# Designing a minibinder for a mitochondrial translocase subunit

A surface that mixes exposed aromatic rings with charged side chains and loop backbone poses a chemical problem: a binder must bury the nonpolar groups without leaving the polar ones unpaired. Here that surface belonged to a mitochondrial import inner membrane translocase subunit from Trichoderma, and the binder was a 92-residue helical protein. All structures and outcomes were computed, and none was measured experimentally.

Target sequence: MDMLTSAEQRTLEQRMQKRQVKEFVGAFGGLTEHCFVSCVDDFTSKSLSSKETGCLNRCVLKWMATQRRVSERFQEHNAQITQQMQK

Starting binder: MDEEFEKELRELYLFFNALKHLQNVVVEPAEKSEGDKSLYVIILKEIKKNYDFLIKKAKELLEKYNDEEVKEILEKMEKRREEVEEVLKKLS

A model of the two together, with the target as the first chain:
């Protein structure tokens, strides 16, 4: 019987934990599901580590910045179209 | 101590603490923003829905084990959900 190395066992446990997080937050939507699956990785504790809270902060801020850039790009594109139509 | 109970309680705390963190990050800029608030409203409504899900899970766990710590976290979840609802009223 082939035994997993410690690294292989840790990798398998992490994949199972990530799947469990996804199943638990499956009713969550959008941003919160994405950020929790990406950032929460220590299920042996009731509290978040500073690494996990930092990850959540960056995840939320990145999403908000992306949404604002998309809005700005649409406004820039519309202005370019309007300029071309006036030629 | 039931291993299944301890795992479920740990998950409730973990995700409740994650939601509290997101709520804390979002509420201050949502209330202070002078521009379009629609993005903050979307996020806060999502957080409220997630509290509803956690509250449901906490009630299921409380029914199964009738544990005082579960009752305590459930009350905190309900208070946090109410705080999100109050912020949403201010933004409307």
């Amino acid at each position: 019987m082939d035994m997993l190395t410690s690294a292989e066992q840790r990798t398998l446990e992490q994949r199972m934990q990530k799947r469990q997080v996804k199943e638990f937050v499956g009713a969550f939507g959008g941003l919160t599901e994405h950020c929790f699956v990406s950032c929460v990785d220590d299920f042996t504790s009731k509290s978040l580590s500073s690494k996990e809270t930092g990850c959540l902060n960056r995840c939320v801020l990145k999403w908000m910045a992306t949404q604002r850039r998309v809005s700005e790009r649409f406004q820039e594109h519309n202005a370019q179209i309007t300029q071309q139509m006036q030629k | 101590m039931d291993e299944e109970f301890e795992k479920e309680l740990r998950e409730l705390y973990l995700f409740f603490n994650a939601l509290k963190h997101l709520q804390n990050v979002v509420v201050e800029p949502a209330e202070k923003s002078e521009g379009d608030k629609s993005l903050y409203v979307i996020i806060l409504k999502e957080i409220k829905k997630n509290y509803d899900f956690l509250i449901k899970k906490a009630k299921e766990l409380l029914e199964k084990y009738n544990d005082e710590e579960v009752k305590e976290i459930l009350e905190k979840m309900e208070k946090r959900r109410e705080e999100v609802e109050e912020v949403l009223k201010k933004l409307s």

Each candidate was made from the best design so far, called the parent, and compared with it. Mutations always refer to the binder.

## Helix 1 and the target's loop

The first candidate combined R10->K and Y13->R. R10 had hydrogen-bonded to the backbone of target F43 and lain along T44 to K46, while Y13 rested against target K46. With these mutations, the predicted interaction was severely undermined. No reliable complex emerged. Lysine may have lacked arginine's reach, or R13 may have repelled target K46.

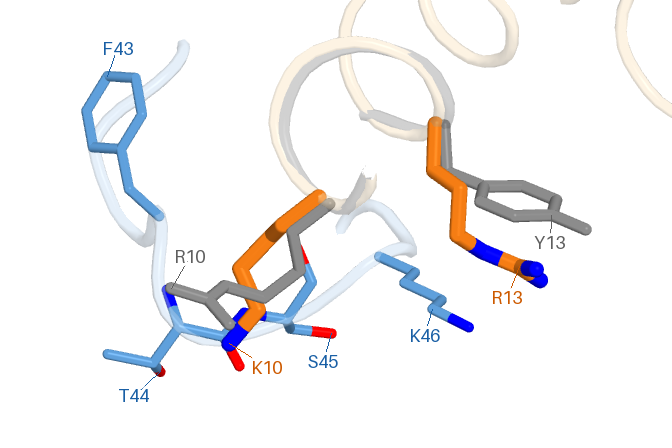
R10->K and Y13->R overlaid on the parent's pose near target F43 to K46, with old side chains gray, new ones orange and target residues blue. In every panel, a dashed line is a polar contact in that particular model; the text goes by what most predictions agree on, which may be fewer bonds.

Next came E11->L, at a glutamate that only grazed target F24. Of the two designs, the better predicted binder was the candidate, which became the parent. Leucine settled among target Q20, V21, F24 and F43, probably covering nonpolar surface that a carboxylate suited poorly.

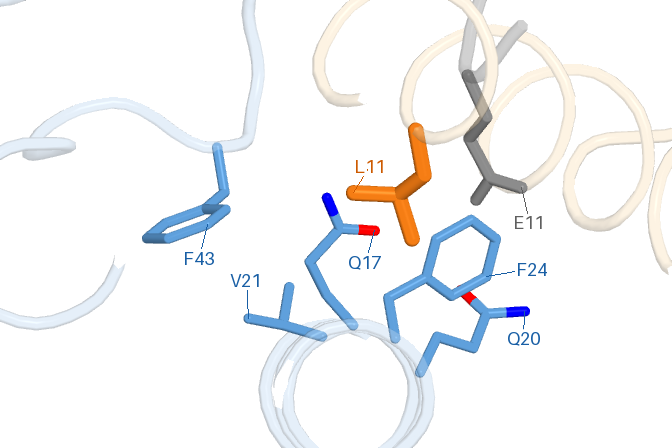
E11->L beside target Q20, V21, F24 and F43.

L11->T and L14->E altered that leucine and a neighbor touching target V40, F43, K46 and L48. In the model, this looked like a long step backward. The binder had no dependable placement, plausibly because both replacements offered less nonpolar surface around target F43.

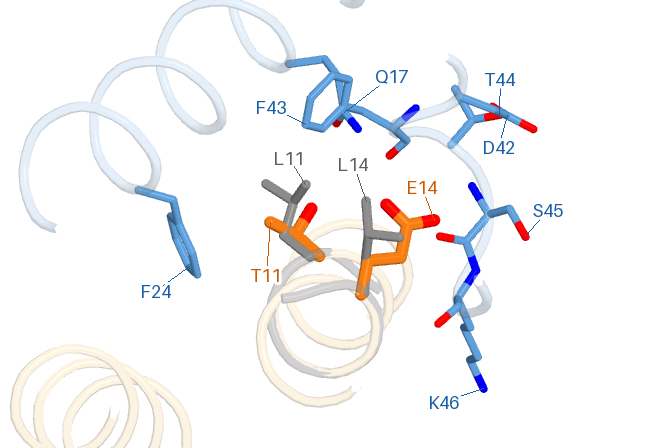
L11->T and L14->E overlaid on the parent's pose near target F24 and F43.

## Along the length of helix 1

E3->Q and H21->Q changed a glutamate near the like-charged target E13 and a histidine that touched target L56 and hydrogen-bonded to T53 and N57. Together they greatly weakened predicted binding, leaving the docking uncertain. Removing a repulsion should have been harmless, so suspicion fell on the lost histidine ring.

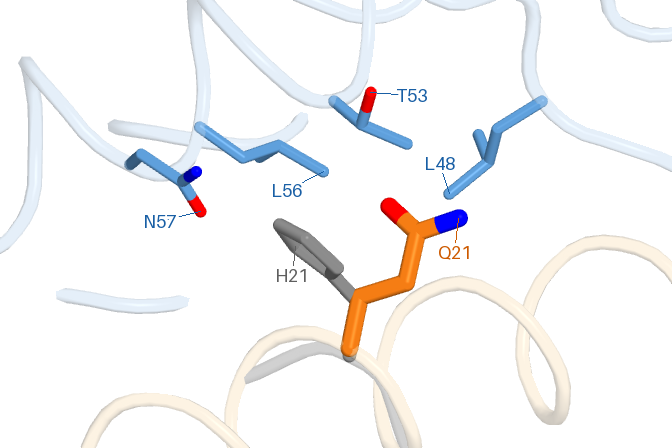
H21->Q overlaid on the parent's pose among target L48, T53, L56 and N57.

V25->E replaced a valine that just reached target N57. The parent was predicted to bind far better, and the candidate found no convincing pose. The valine's faint contact did not explain this, although a charge may have been costly near target V60 and L61.

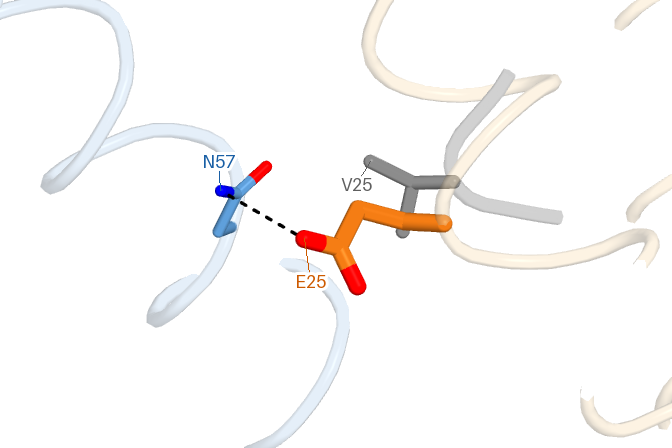
V25->E beside target N57.

## Where helices 1 and 2 flank the site

L14->I came with E46->P. L14 had nestled against the target's loop, and E46, in helix 2, had hydrogen-bonded to target L31 and T32. The pair looked like a step backward in the prediction. Isoleucine stayed on the loop but lost target V40, while proline made no lasting contact and may have distorted its helix.

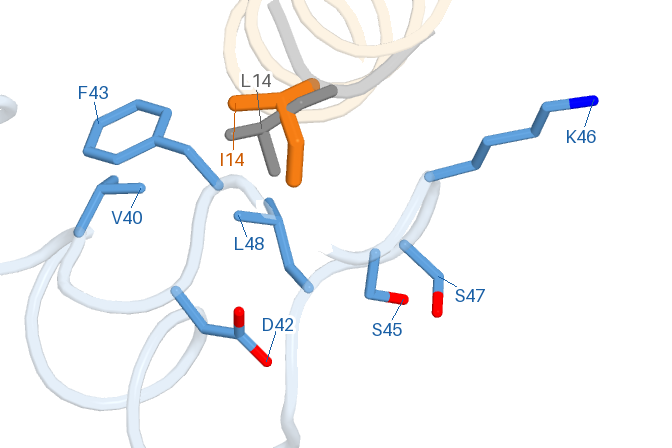
L14->I against target V40, F43 and S45 to L48.

Another candidate carried R10->K, L14->N and K49->E. R10 and L14 had held the target's loop, whereas K49 only brushed target A27. These mutations sharply undermined the computed interaction. No trustworthy complex remained, perhaps because both loop contacts were shortened at once.

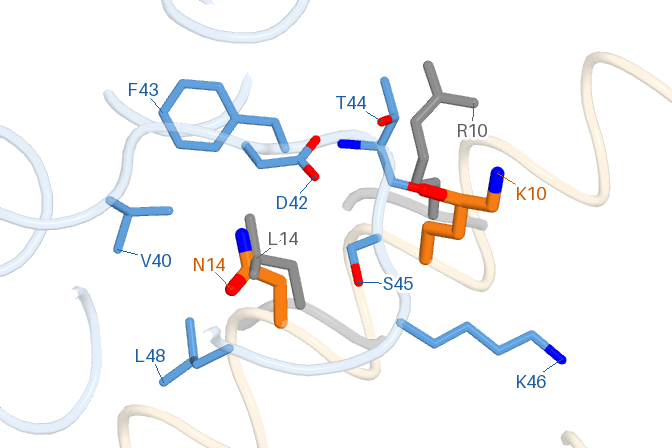
R10->K and L14->N near target V40 and D42 to K46.

L22->I and I43->H changed a leucine touching target F36 and an isoleucine touching target L31 and M64. The stronger predicted binder was the candidate, and both mutations were kept. H43 retained the old partners, while I22 reached target T32, L56 and V60. Binder V25 gained nonpolar contacts as L11 lost some, suggesting a resettling of helix 1 attributable to neither mutation alone.

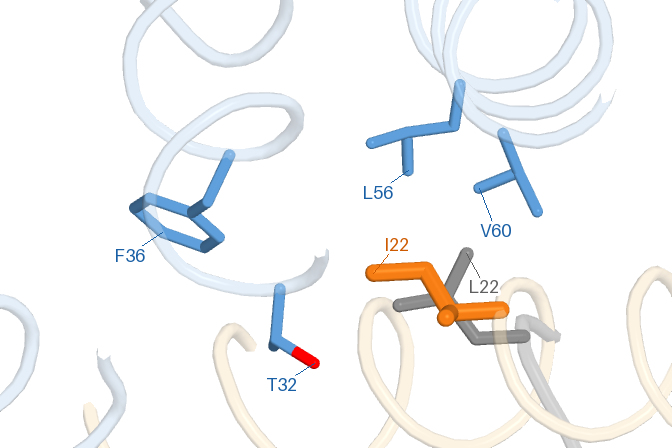
L22->I among target T32, F36, L56 and V60.

R10->Y and I22->G then replaced the loop-binding arginine and that new isoleucine. The modelled result was a large setback, with no well-defined binding mode. Glycine probably left a cavity and loosened the helix, though tyrosine's share was not isolated.

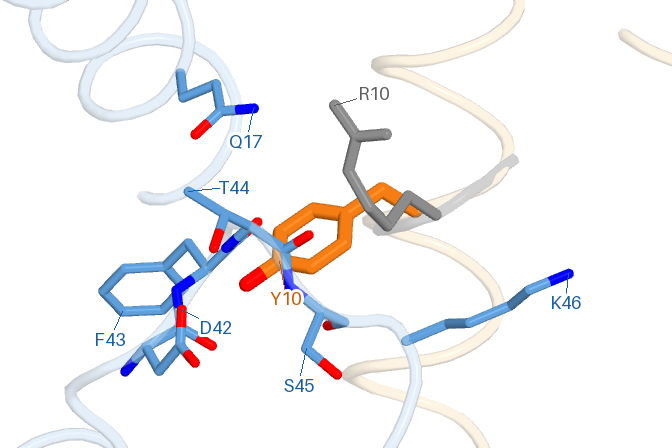
R10->Y overlaid on the parent's pose near target Q17 and F43 to K46.

## The amino-terminal half of helix 1

K7->R accompanied L14->K. K7 had skimmed target E13 and Q17, and L14 had touched target F36, V40, F43 and K46. The predicted interaction was reinforced, making this the new parent. R7 formed a salt bridge with target E13 and a hydrogen bond with Q20. K14 still lay against target V40 and F43, but also bonded to the backbone of D42 and S47 and paired with E52. Lysine apparently supplied both a nonpolar stem and a well-placed charge, as glutamate and asparagine could not.

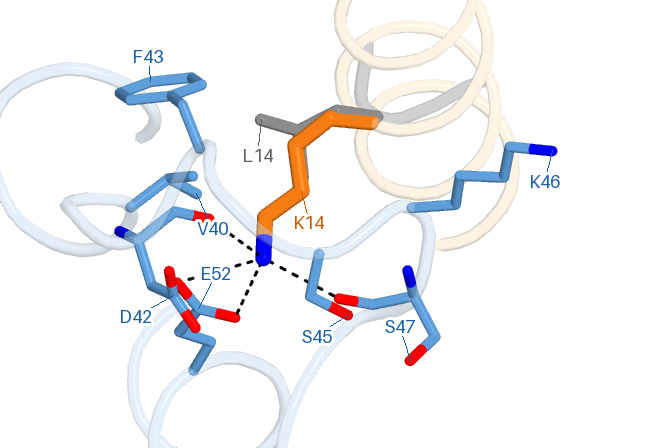
L14->K among target V40, D42, F43, S47 and E52.

R7->E, L11->E and H21->E altered the partners of target E13, F43 and N57, respectively. Predicted binding favored the parent. E11 and E21 kept most of the old contacts, but both R7 and R10 salt bridges to target E13 were gone, pointing to charge reversal as one likely cost.

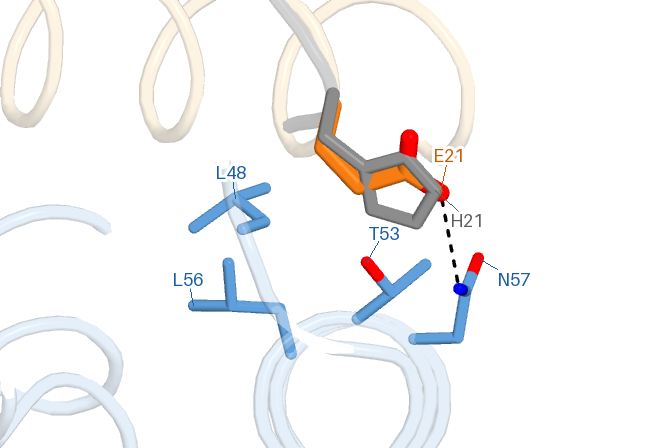
H21->E beside target T53, L56 and N57.

E8->Q and R10->Y changed a glutamate at the fringe of target Q20 and an arginine bonded to target E13 and the F43 backbone. Computationally, this looked like a wash, and the parent stayed. Tyrosine lost those bonds but lay along target T44 to K46, perhaps compensating through packing. Its tolerance here suggested that G22 had caused much of the earlier setback.

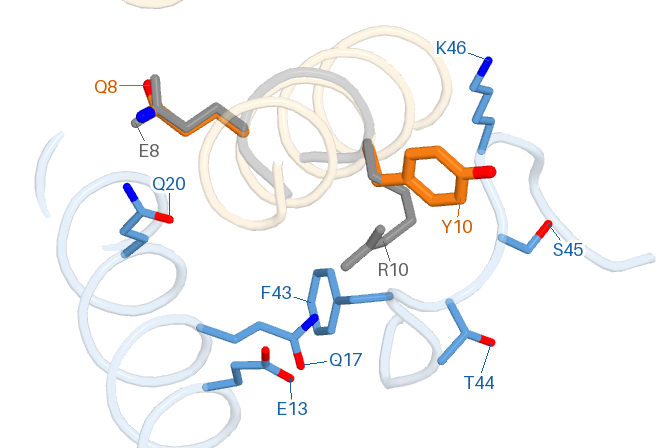
E8->Q and R10->Y near target E13, Q20 and F43 to K46.

## The aromatic patch and helix 2

L11->F, F15->A and H43->L were tried together. L11 had touched target Q20 and F43, F15 had sat amid target V21, F24, V25, F28, F36 and F43, and H43 had hydrogen-bonded to target Q67. The modelled interaction was weakened. F11 kept only target F43, L43 lost the hydrogen bond, and A15 scarcely reached target F36. Emptying the aromatic pocket was the likeliest cause.

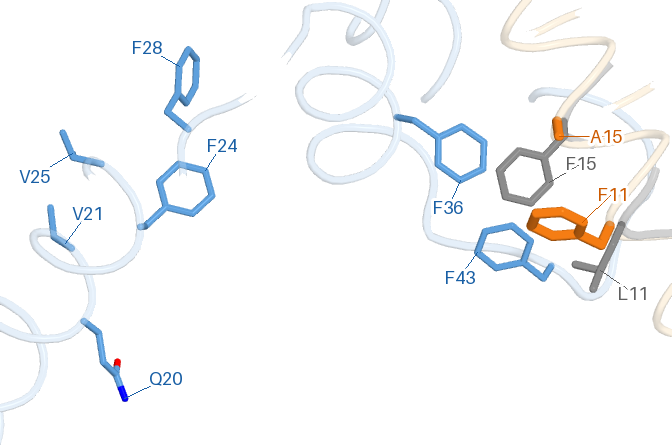
L11->F and F15->A among target F24, F28, F36 and F43.

Y13->S, E46->Q and N50->D changed residues that had, respectively, touched target K46, bonded to the target L31 backbone, and bonded to target T32 beside F28. The better predicted binder was the candidate, which replaced the parent. S13 and D50 preserved the old contacts, while Q46 moved against target G29. These small shifts did not clearly explain the gain.

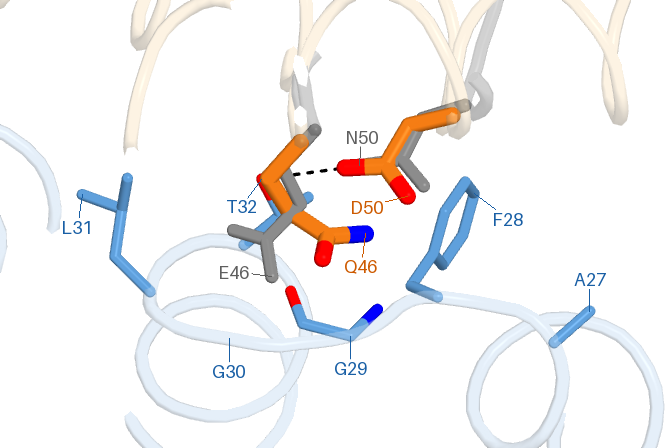
E46->Q and N50->D along target A27 to T32.

A18->P replaced an alanine in the middle of helix 1, against target F36. It looked like a major step backward in the model. Proline lost that contact and only grazed target T32, and binder R7, L11 and K14 lost contacts too. Lacking a backbone amide hydrogen, proline probably bent the helix.

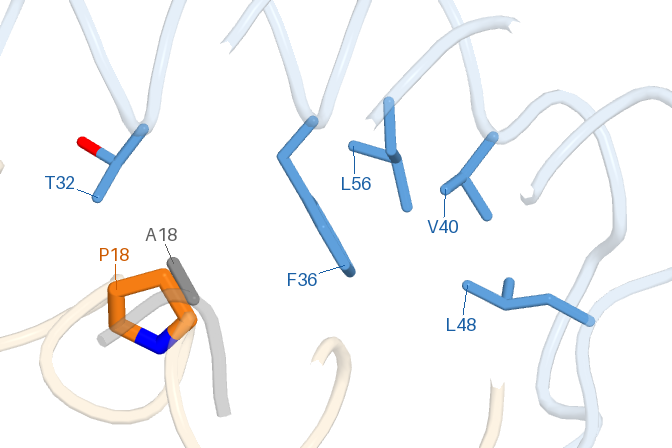
A18->P near target T32 and F36.

R7->K and L39->M changed the arginine bonded to target E13 and Q20 and a leucine against target Q67 and R68. Predicted binding was weakened, so the parent stood. Methionine kept the leucine's partners, but K7 made no stable contact, suggesting that positive charge alone could not replace arginine's reach and hydrogen bonding.

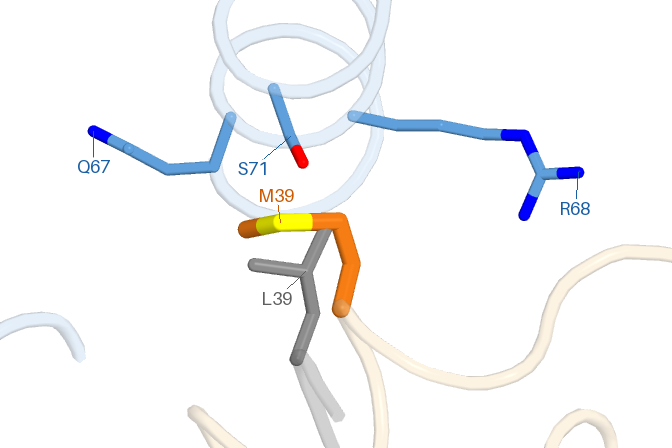
L39->M beside target Q67, R68 and S71.

## The interface as a whole

The best design carried K7->R, E11->L, Y13->S, L14->K, L22->I, I43->H, E46->Q and N50->D. It formed a confidently modelled complex and was predicted to bind far better than the starting design.

Final binder: MDEEFERELRLLSKFFNALKHIQNVVVEPAEKSEGDKSLYVIHLKQIKKDYDFLIKKAKELLEKYNDEEVKEILEKMEKRREEVEEVLKKLS

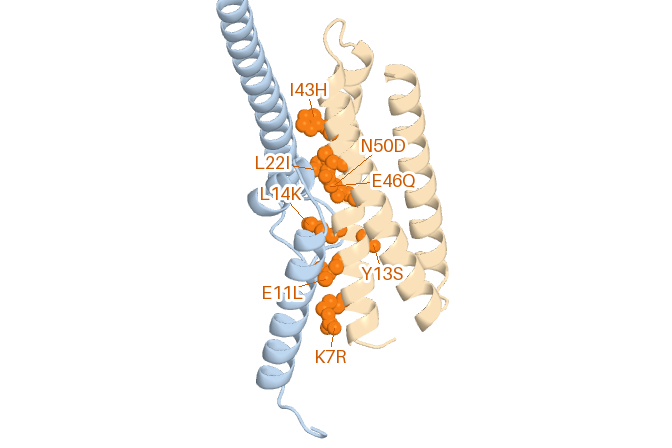
The final complex, with the target pale blue, the binder pale orange and side chains differing from the start as orange spheres.

The predictions favored a nonpolar core on binder helix 1: leucine at 11 and phenylalanine at 15 against target F24 and F43, alanine at 18 against target F36, and aliphatic residues at 22 and 25 toward target V60. Binder F53 and L54 also covered the target's aromatic patch, though neither was varied.

Around this core, they favored long basic side chains, with binder R7 reaching target E13 and Q20, and binder K14 reaching target E52 and the loop backbone. Position 10 accommodated arginine or, in one setting, tyrosine, and histidine remained the choice at 21 and 43.

The clearest things to avoid were glutamate at 11 or 25 and proline at 18, each isolated by a single mutation. Combined mutations also argued against lysine at 10, short polar residues at 14, shrinking 15 or 22, and proline at 46.